The target is a type II toxin-antitoxin system VapC family toxin from Bacteroidota, possibly one domain of it: MILLDTNILIEIIRKNGEIIRKCDDLGTSNLAISSITRYEFLLGSRDKKSFTDNLRFVGKFQTIPINEEIDMVFSHLCEKYALSHRPSIPDILIAATVLHHAYLLYTLNTRDFRFIPDIQFVI

The starting binder is a nanobody: QVQLVESGGGLVQPRGSLRLSCAASGFTSTGYLISWYRQAPGKEREMVSTINTRYGIKNYSDSVKGRFTISRDNAKNTVYLHMNSLKPEDTAVYYCNARRGLENPWGQGTQVTVSS

In silico complex, binder last:
Amino acid sequence: MILLDTNILIEIIRKNGEIIRKCDDLGTSNLAISSITRYEFLLGSRDKKSFTDNLRFVGKFQTIPINEEIDMVFSHLCEKYALSHRPSIPDILIAATVLHHAYLLYTLNTRDFRFIPDIQFVI
Amino acid sequence: QVQLVESGGGLVQPRGSLRLSCAASGFTSTGYLISWYRQAPGKEREMVSTINTRYGIKNYSDSVKGRFTISRDNAKNTVYLHMNSLKPEDTAVYYCNARRGLENPWGQGTQVTVSS
Repeated sequence: MILLDTNILIEIIRKNGEIIRKCDDLGTSNLAISSITRYEFLLGSRDKKSFTDNLRFVGKFQTIPINEEIDMVFSHLCEKYALSHRPSIPDILIAATVLHHAYLLYTLNTRDFRFIPDIQFVI
Repeated sequence: QVQLVESGGGLVQPRGSLRLSCAASGFTSTGYLISWYRQAPGKEREMVSTINTRYGIKNYSDSVKGRFTISRDNAKNTVYLHMNSLKPEDTAVYYCNARRGLENPWGQGTQVTVSS
């Protein structure tokens, strides 16, 4: 399984051929999004029509919920990195999801996650 | 290539105990979600228990919670399922699964039979 970040979803909507080809090569059944990414993407909608279109779009992906096990990993990462890196809550929740499920992360901003050494990225 | 071998299945009386083993080769000792699944005849495969090998975080299905314990021996690269208070409805083929990224290998399974 591969967890997509919001910036990847945006590039798919923008019809970025390189990103779309990469997703096709990885296999669409292997692609998932966090609940956090789902709603971050939906909250970016400008009007009711775009919200409806975006809802249909994200419905094509498996949504990975935040559960008790992910919350435990999230708490550990926050305790470890809160003062040293002051990471954003959404990014740490995505990291916790990836680390708990042993997924790959597909994002355009790998630098935002590199301080967590155990994350495996789609290159 | 990751390979998984289950062992420890057998015939046991109700309220008895068994220990299943999932021995892994071809990968490091961390970075996997290791799972036990089971499939009874004519039923869908269901999750029994999971362990995250990096954080040691464990999960159990409601049907086995309090009776089964998952554990890991990092030195032996082996995950155990300790099954206590066994019931006839625990009769199934038990499978080990390991996930990391696109890697998702399964073992061949081990039969557990609880006599009625």

Numbering is sequential along each chain, with no antibody scheme. Residues are the binder's unless assigned to the target. However believable they look, all structures and binding effects here are computed, not measured.

The site spans helices and the adjoining loops and strands. In CDR2, Y55, I57 and N59 cover the target helix bearing E69, M72 and V73. N52 hydrogen-bonds to the backbone of target L99 and H100, and R54 forms a salt bridge with target D118. In CDR1, L33 rests on target H101. CDR3 runs past target M1, A102 and Y103, with L102 against target I2 and N30. Each design is compared with the parent sequence, the best one so far.

## Design 1: G31N, R99Q

Note on G31N with R99Q: predicted binding goes up sharply. G31 in CDR1 only grazes target A102, whereas N31 hydrogen-bonds to the backbone of target L99. In CDR3, R99 lies against target Y103, while Q99 bonds to the backbone of target H101. N59 loses its hydrogen bond to target E69. Amides suit exposed backbone, though neither swap can be credited alone. Both enter the parent sequence.

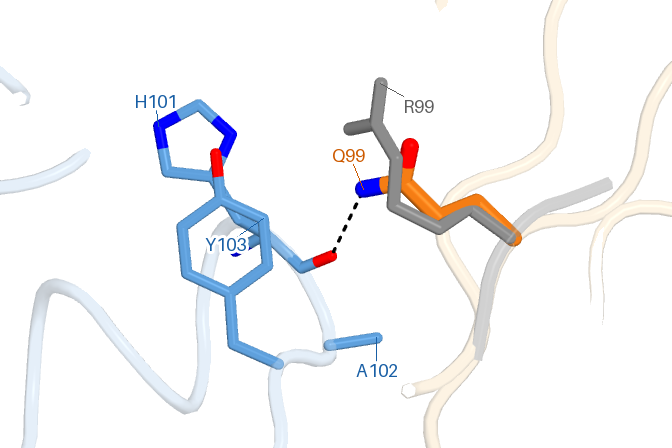
R99Q beside target H101, A102 and Y103, with the old side chain gray, the new one orange and target residues blue. The close-ups each come from a single predicted structure, whose polar contacts are dashed; the text counts only contacts that most of the models share.

## Design 2: G101P

I'd call G101P a heavy loser for predicted binding. G101 in CDR3 makes backbone-to-backbone hydrogen bonds with target M1 and A102, and with proline the model finds no reliable placement. Proline lacks a backbone NH and restricts the loop, which probably breaks this pairing.

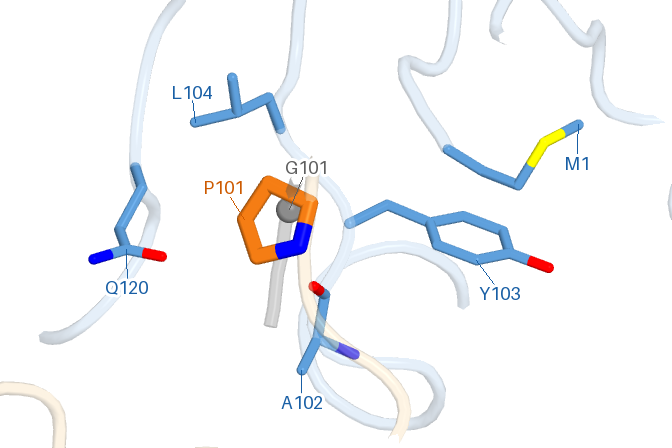
G101P near target M1, A102 and L104.

## Design 3: R54K

Consider R54K. Relative to the parent sequence, predicted affinity is greatly lowered. Both side chains lie against target D118 and form the salt bridge, so the contacts don't explain the drop. Arginine's flat guanidinium may hold the carboxylate better than lysine's amine.

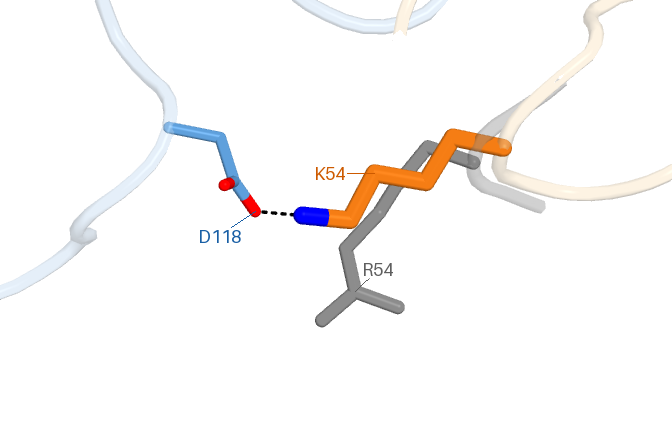
R54K beside target D118.

## Design 4: Y55K, N59D, G101V

Note on Y55K, N59D and G101V: modelled binding goes down steeply. No dependable complex emerges. The swaps remove the ring covering target V73, H76 and L99, put an acid where N59 meets target E69, and add bulk at the CDR3 backbone pairing. Any could be responsible.

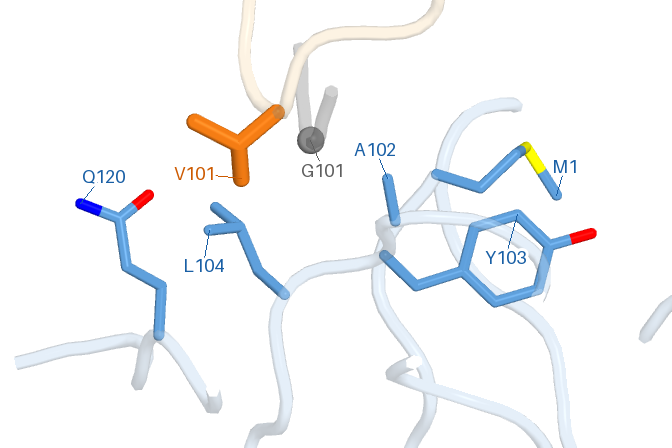
G101V laid onto the earlier design's pose, near target M1, A102 and L104.

## Design 5: N31W

I'd call N31W a loser for predicted binding. Tryptophan lies across target L99, A102 and D118 but gives up the hydrogen bond to the target's L99 backbone, and R100 loses its packing against target A102. The small polar contact seems worth more than the added surface.

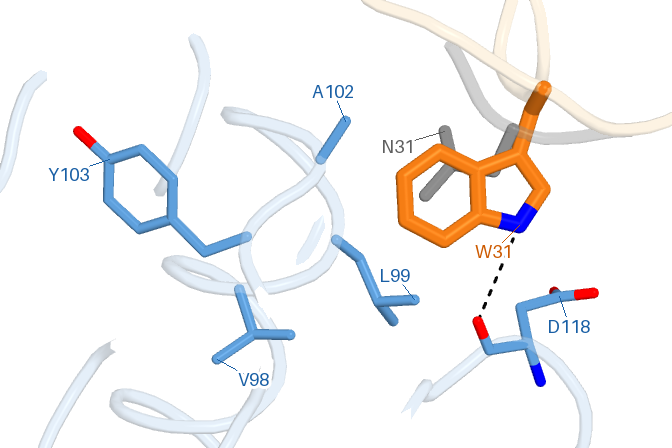
N31W among target L99, A102 and D118.

## Design 6: Y32V, I57V, Q99I

Consider Y32V, I57V and Q99I. Computed affinity is much lower, and the binder's position becomes uncertain. In the parent sequence, Y32 brushes target A102, I57 meets target E69 and M72, and Q99 bonds to the backbone of target H101. Isoleucine's side chain cannot make that bond, but the loss may lie elsewhere.

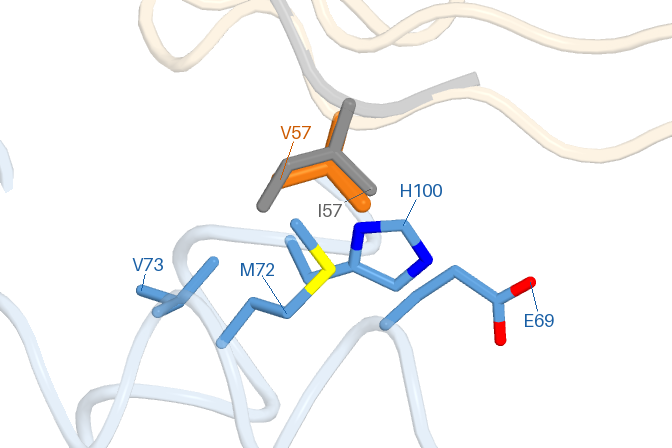
I57V near target E69, M72 and V73.

## Design 7: Q99I, R100D

Note on Q99I with R100D: predicted binding falls a long way. I99 trades the bond to target H101 for packing against target A102 and Y103. D100 keeps R100's hydrogen bond to target Q120 but not its packing on target A102, while L102 gains target L104. The lost bond or an acid near target D118 could be the cost.

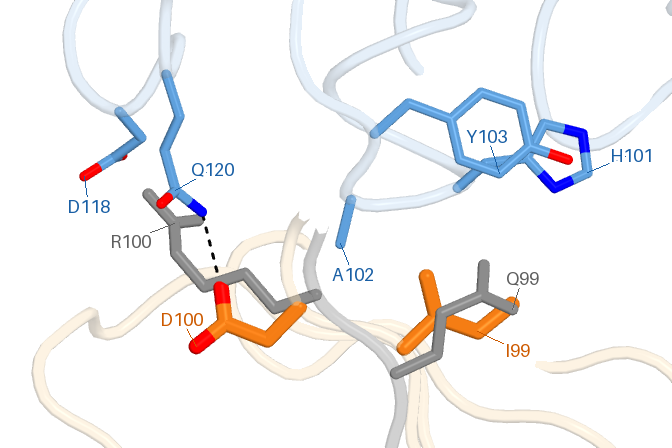
Q99I and R100D near target H101, A102, Y103 and Q120.

## Design 8: Y32I

I'd call Y32I a winner for predicted binding. Either CDR1 residue only skims target A102. Meanwhile Q99 loses its bond to target H101, and R100 its packing against target A102 and bond to target Q120. The contacts don't account for the gain, and those bonds appear dispensable. Y32I joins the parent sequence.

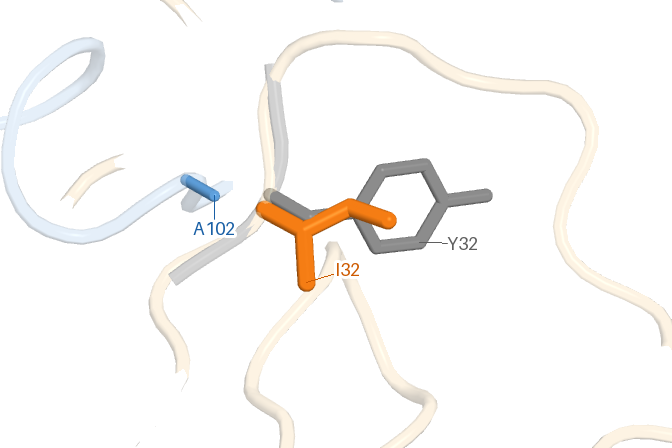
Y32I beside target A102.

## Design 9: N31W, Q99G

Consider N31W with Q99G. Expected affinity is sharply lowered, with no trustworthy pose. N31's bond to target L99 and Q99's packing against target Y103 are both removed. N31W was already unfavorable alone, and glycine may add to that by loosening CDR3.

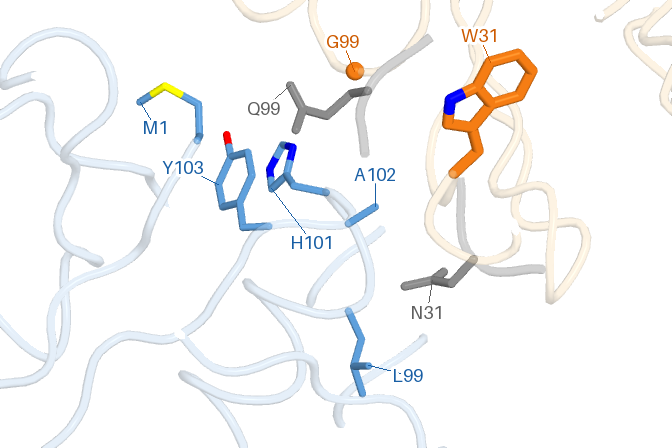
N31W and Q99G laid onto the earlier design's pose, near target L99, H101 and Y103.

## Design 10: I32W, R100L

Note on I32W with R100L: modelled binding goes down markedly. Both positions have only glancing contact with target A102 before and after, and L100 also brushes target Q120. This explains little, though a bulky tryptophan might disturb the loops.

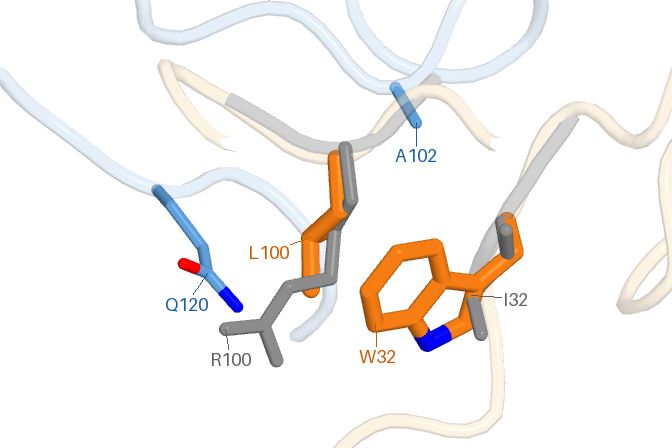
R100L and I32W near target A102 and Q120.

## Design 11: Y55R, K58T, G101Y

I'd call Y55R, K58T and G101Y a clear loser, by a wide margin, for predicted binding. The model cannot settle on a complex. Y55 in the parent sequence covers target V73, H76 and L99 and hydrogen-bonds to target D118, while K58 hardly reaches target E69. Losing the ring or crowding position 101 seems the likelier cause.

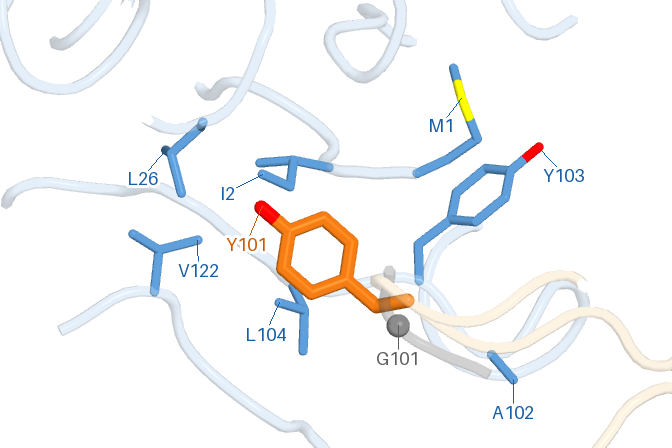
G101Y laid onto the earlier design's pose, near target M1, I2, A102 and L104.

## Design 12: R100I

Consider R100I. Predicted affinity is neither appreciably raised nor lowered. Isoleucine, like arginine, just grazes target A102, so the positive charge appears unnecessary. The parent sequence keeps R100.

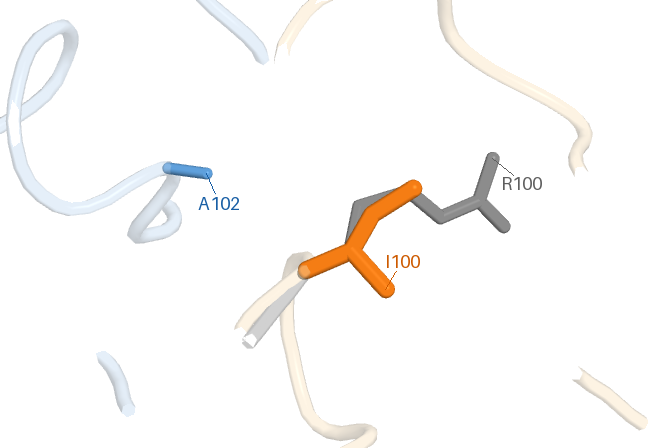
R100I beside target A102.

## Design 13: N31V, Q99L, G101T

Note on N31V, Q99L and G101T: computed binding drops severely, and no convincing pose remains. Valine cannot replace N31's bond to target L99, leucine alters the contact with target Y103, and threonine adds a branch at the backbone pairing. Their effects cannot be separated.

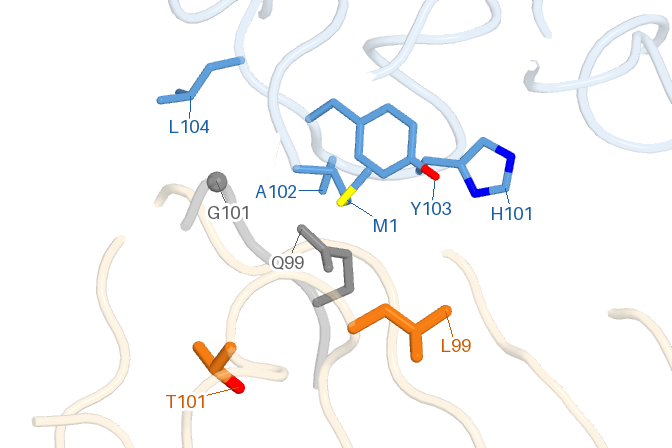
G101T and Q99L laid onto the earlier design's pose, near target M1, A102 and Y103.

## Design 14: E103Q

I'd call E103Q neutral for predicted binding. Neither side chain at this CDR3 position holds a lasting contact with the target, which probably explains why removing the charge matters little. E103 stays.

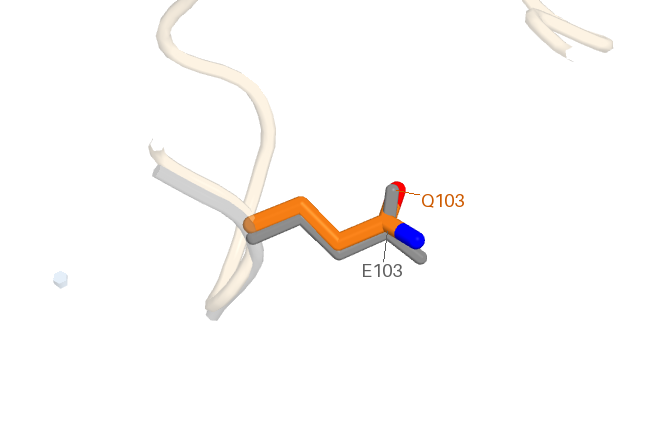
E103Q, with no target residue close enough to draw.

## Design 15: Y55E

Consider Y55E. Modelled affinity is greatly lowered. The binder adopts a different pose, with E55 bonding to the backbone of target M1, in place of tyrosine's contacts with target V73, H76, L99 and D118. A carboxylate is likely a poor match for a largely nonpolar patch bordered by an acid.

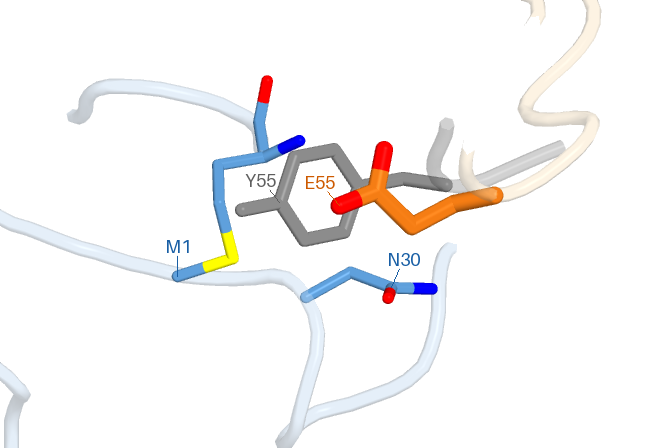
Y55E near target M1 and N30, with the old binder laid onto the new pose.

## Design 16: N31Q, L33R, R54D

Note on N31Q, L33R and R54D: predicted binding goes down drastically, leaving no credible placement. The swaps lengthen the amide that bonds to target L99, put a charge where leucine rests on target H101, and turn the partner of target D118 into an acid. Repulsion there is plausible but not isolated.

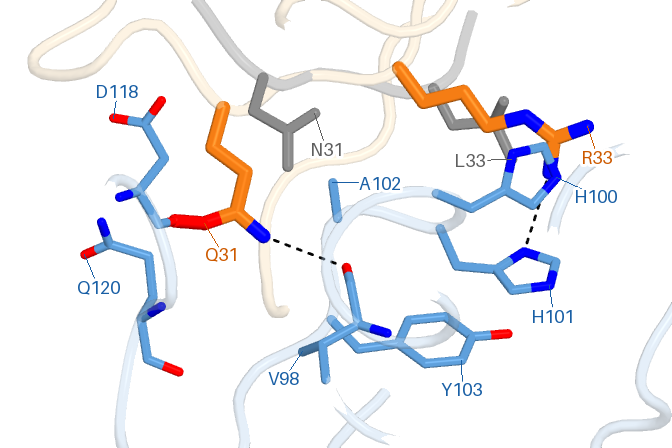
N31Q and L33R near target H101, A102 and D118.

## Design 17: N59Q

I'd call N59Q a major loser for predicted binding. N59 sits against target E69, and with glutamine the binder has no well-defined position. The amide is retained, so the extra length may be the problem.

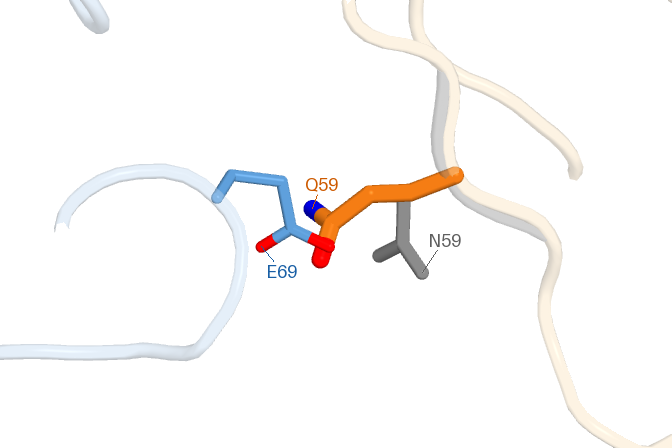
N59Q laid onto the earlier design's pose, beside target E69.

## Design 18: I34M, I57V, R100I

Consider I34M, I57V and R100I. Predicted affinity is raised. Position 34 in CDR1 stays clear of the target, V57 keeps target E69 and M72 but lets go of target V73, and position 100 still skims target A102. No new contact explains the gain. R100I was neutral alone, which points to the other swaps or the combination. All three enter the parent sequence.

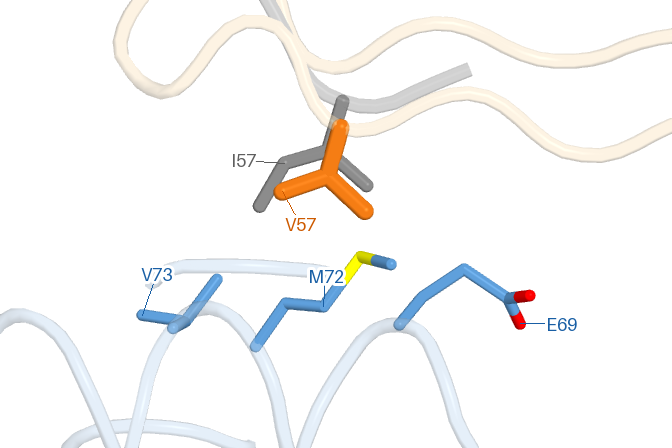
I57V beside target E69, M72 and V73.

## Design 19: G101S

Note on G101S: expected binding goes down. Serine preserves the backbone bonds to target M1 and A102, touches target L104 and hydrogen-bonds to target Q120, while N59 regains its bond to target E69. The added contacts don't explain a loss, but even a small side chain may strain the loop. G101 stays.

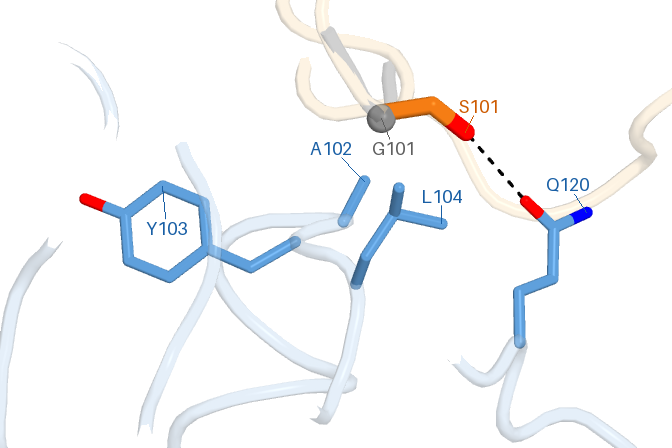
G101S near target A102, L104 and Q120.

## What the target wants

Design 18 is the best overall, carrying G31N, Y32I, I34M, I57V, R99Q and R100I. It has a confidently modelled interface and is predicted to bind far better than the start.

Its sequence is: QVQLVESGGGLVQPRGSLRLSCAASGFTSTNILMSWYRQAPGKEREMVSTINTRYGVKNYSDSVKGRFTISRDNAKNTVYLHMNSLKPEDTAVYYCNAQIGLENPWGQGTQVTVSS

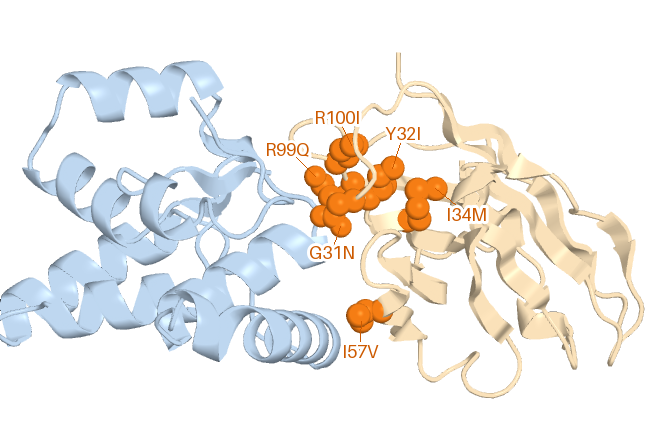
The whole final complex, with the target pale blue, the binder pale orange and side chains that differ from the start as orange spheres.

The predictions favor a binder that hydrogen-bonds to the target's exposed backbone: short amides at N31 and N52 for target L99 and H100, and glycine at 101 for target M1 and A102. In CDR2 they favor arginine at 54 for target D118, tyrosine at 55 over target V73 and L99, a compact aliphatic residue at 57, and asparagine at 59 beside target E69.

Q99 lies against target Y103, and every design replacing that glutamine fares worse, though always alongside other swaps. L33 and L102 supply nonpolar packing, but neither is tested alone. Isoleucine is preferred to tyrosine at 32, while R100I and E103Q are tolerated.

The predictions argue against a side chain at 101, tryptophan at 31, an acid at 55, and even the conservative-looking R54K and N59Q. Extra contacts alone are no guide to better predicted binding.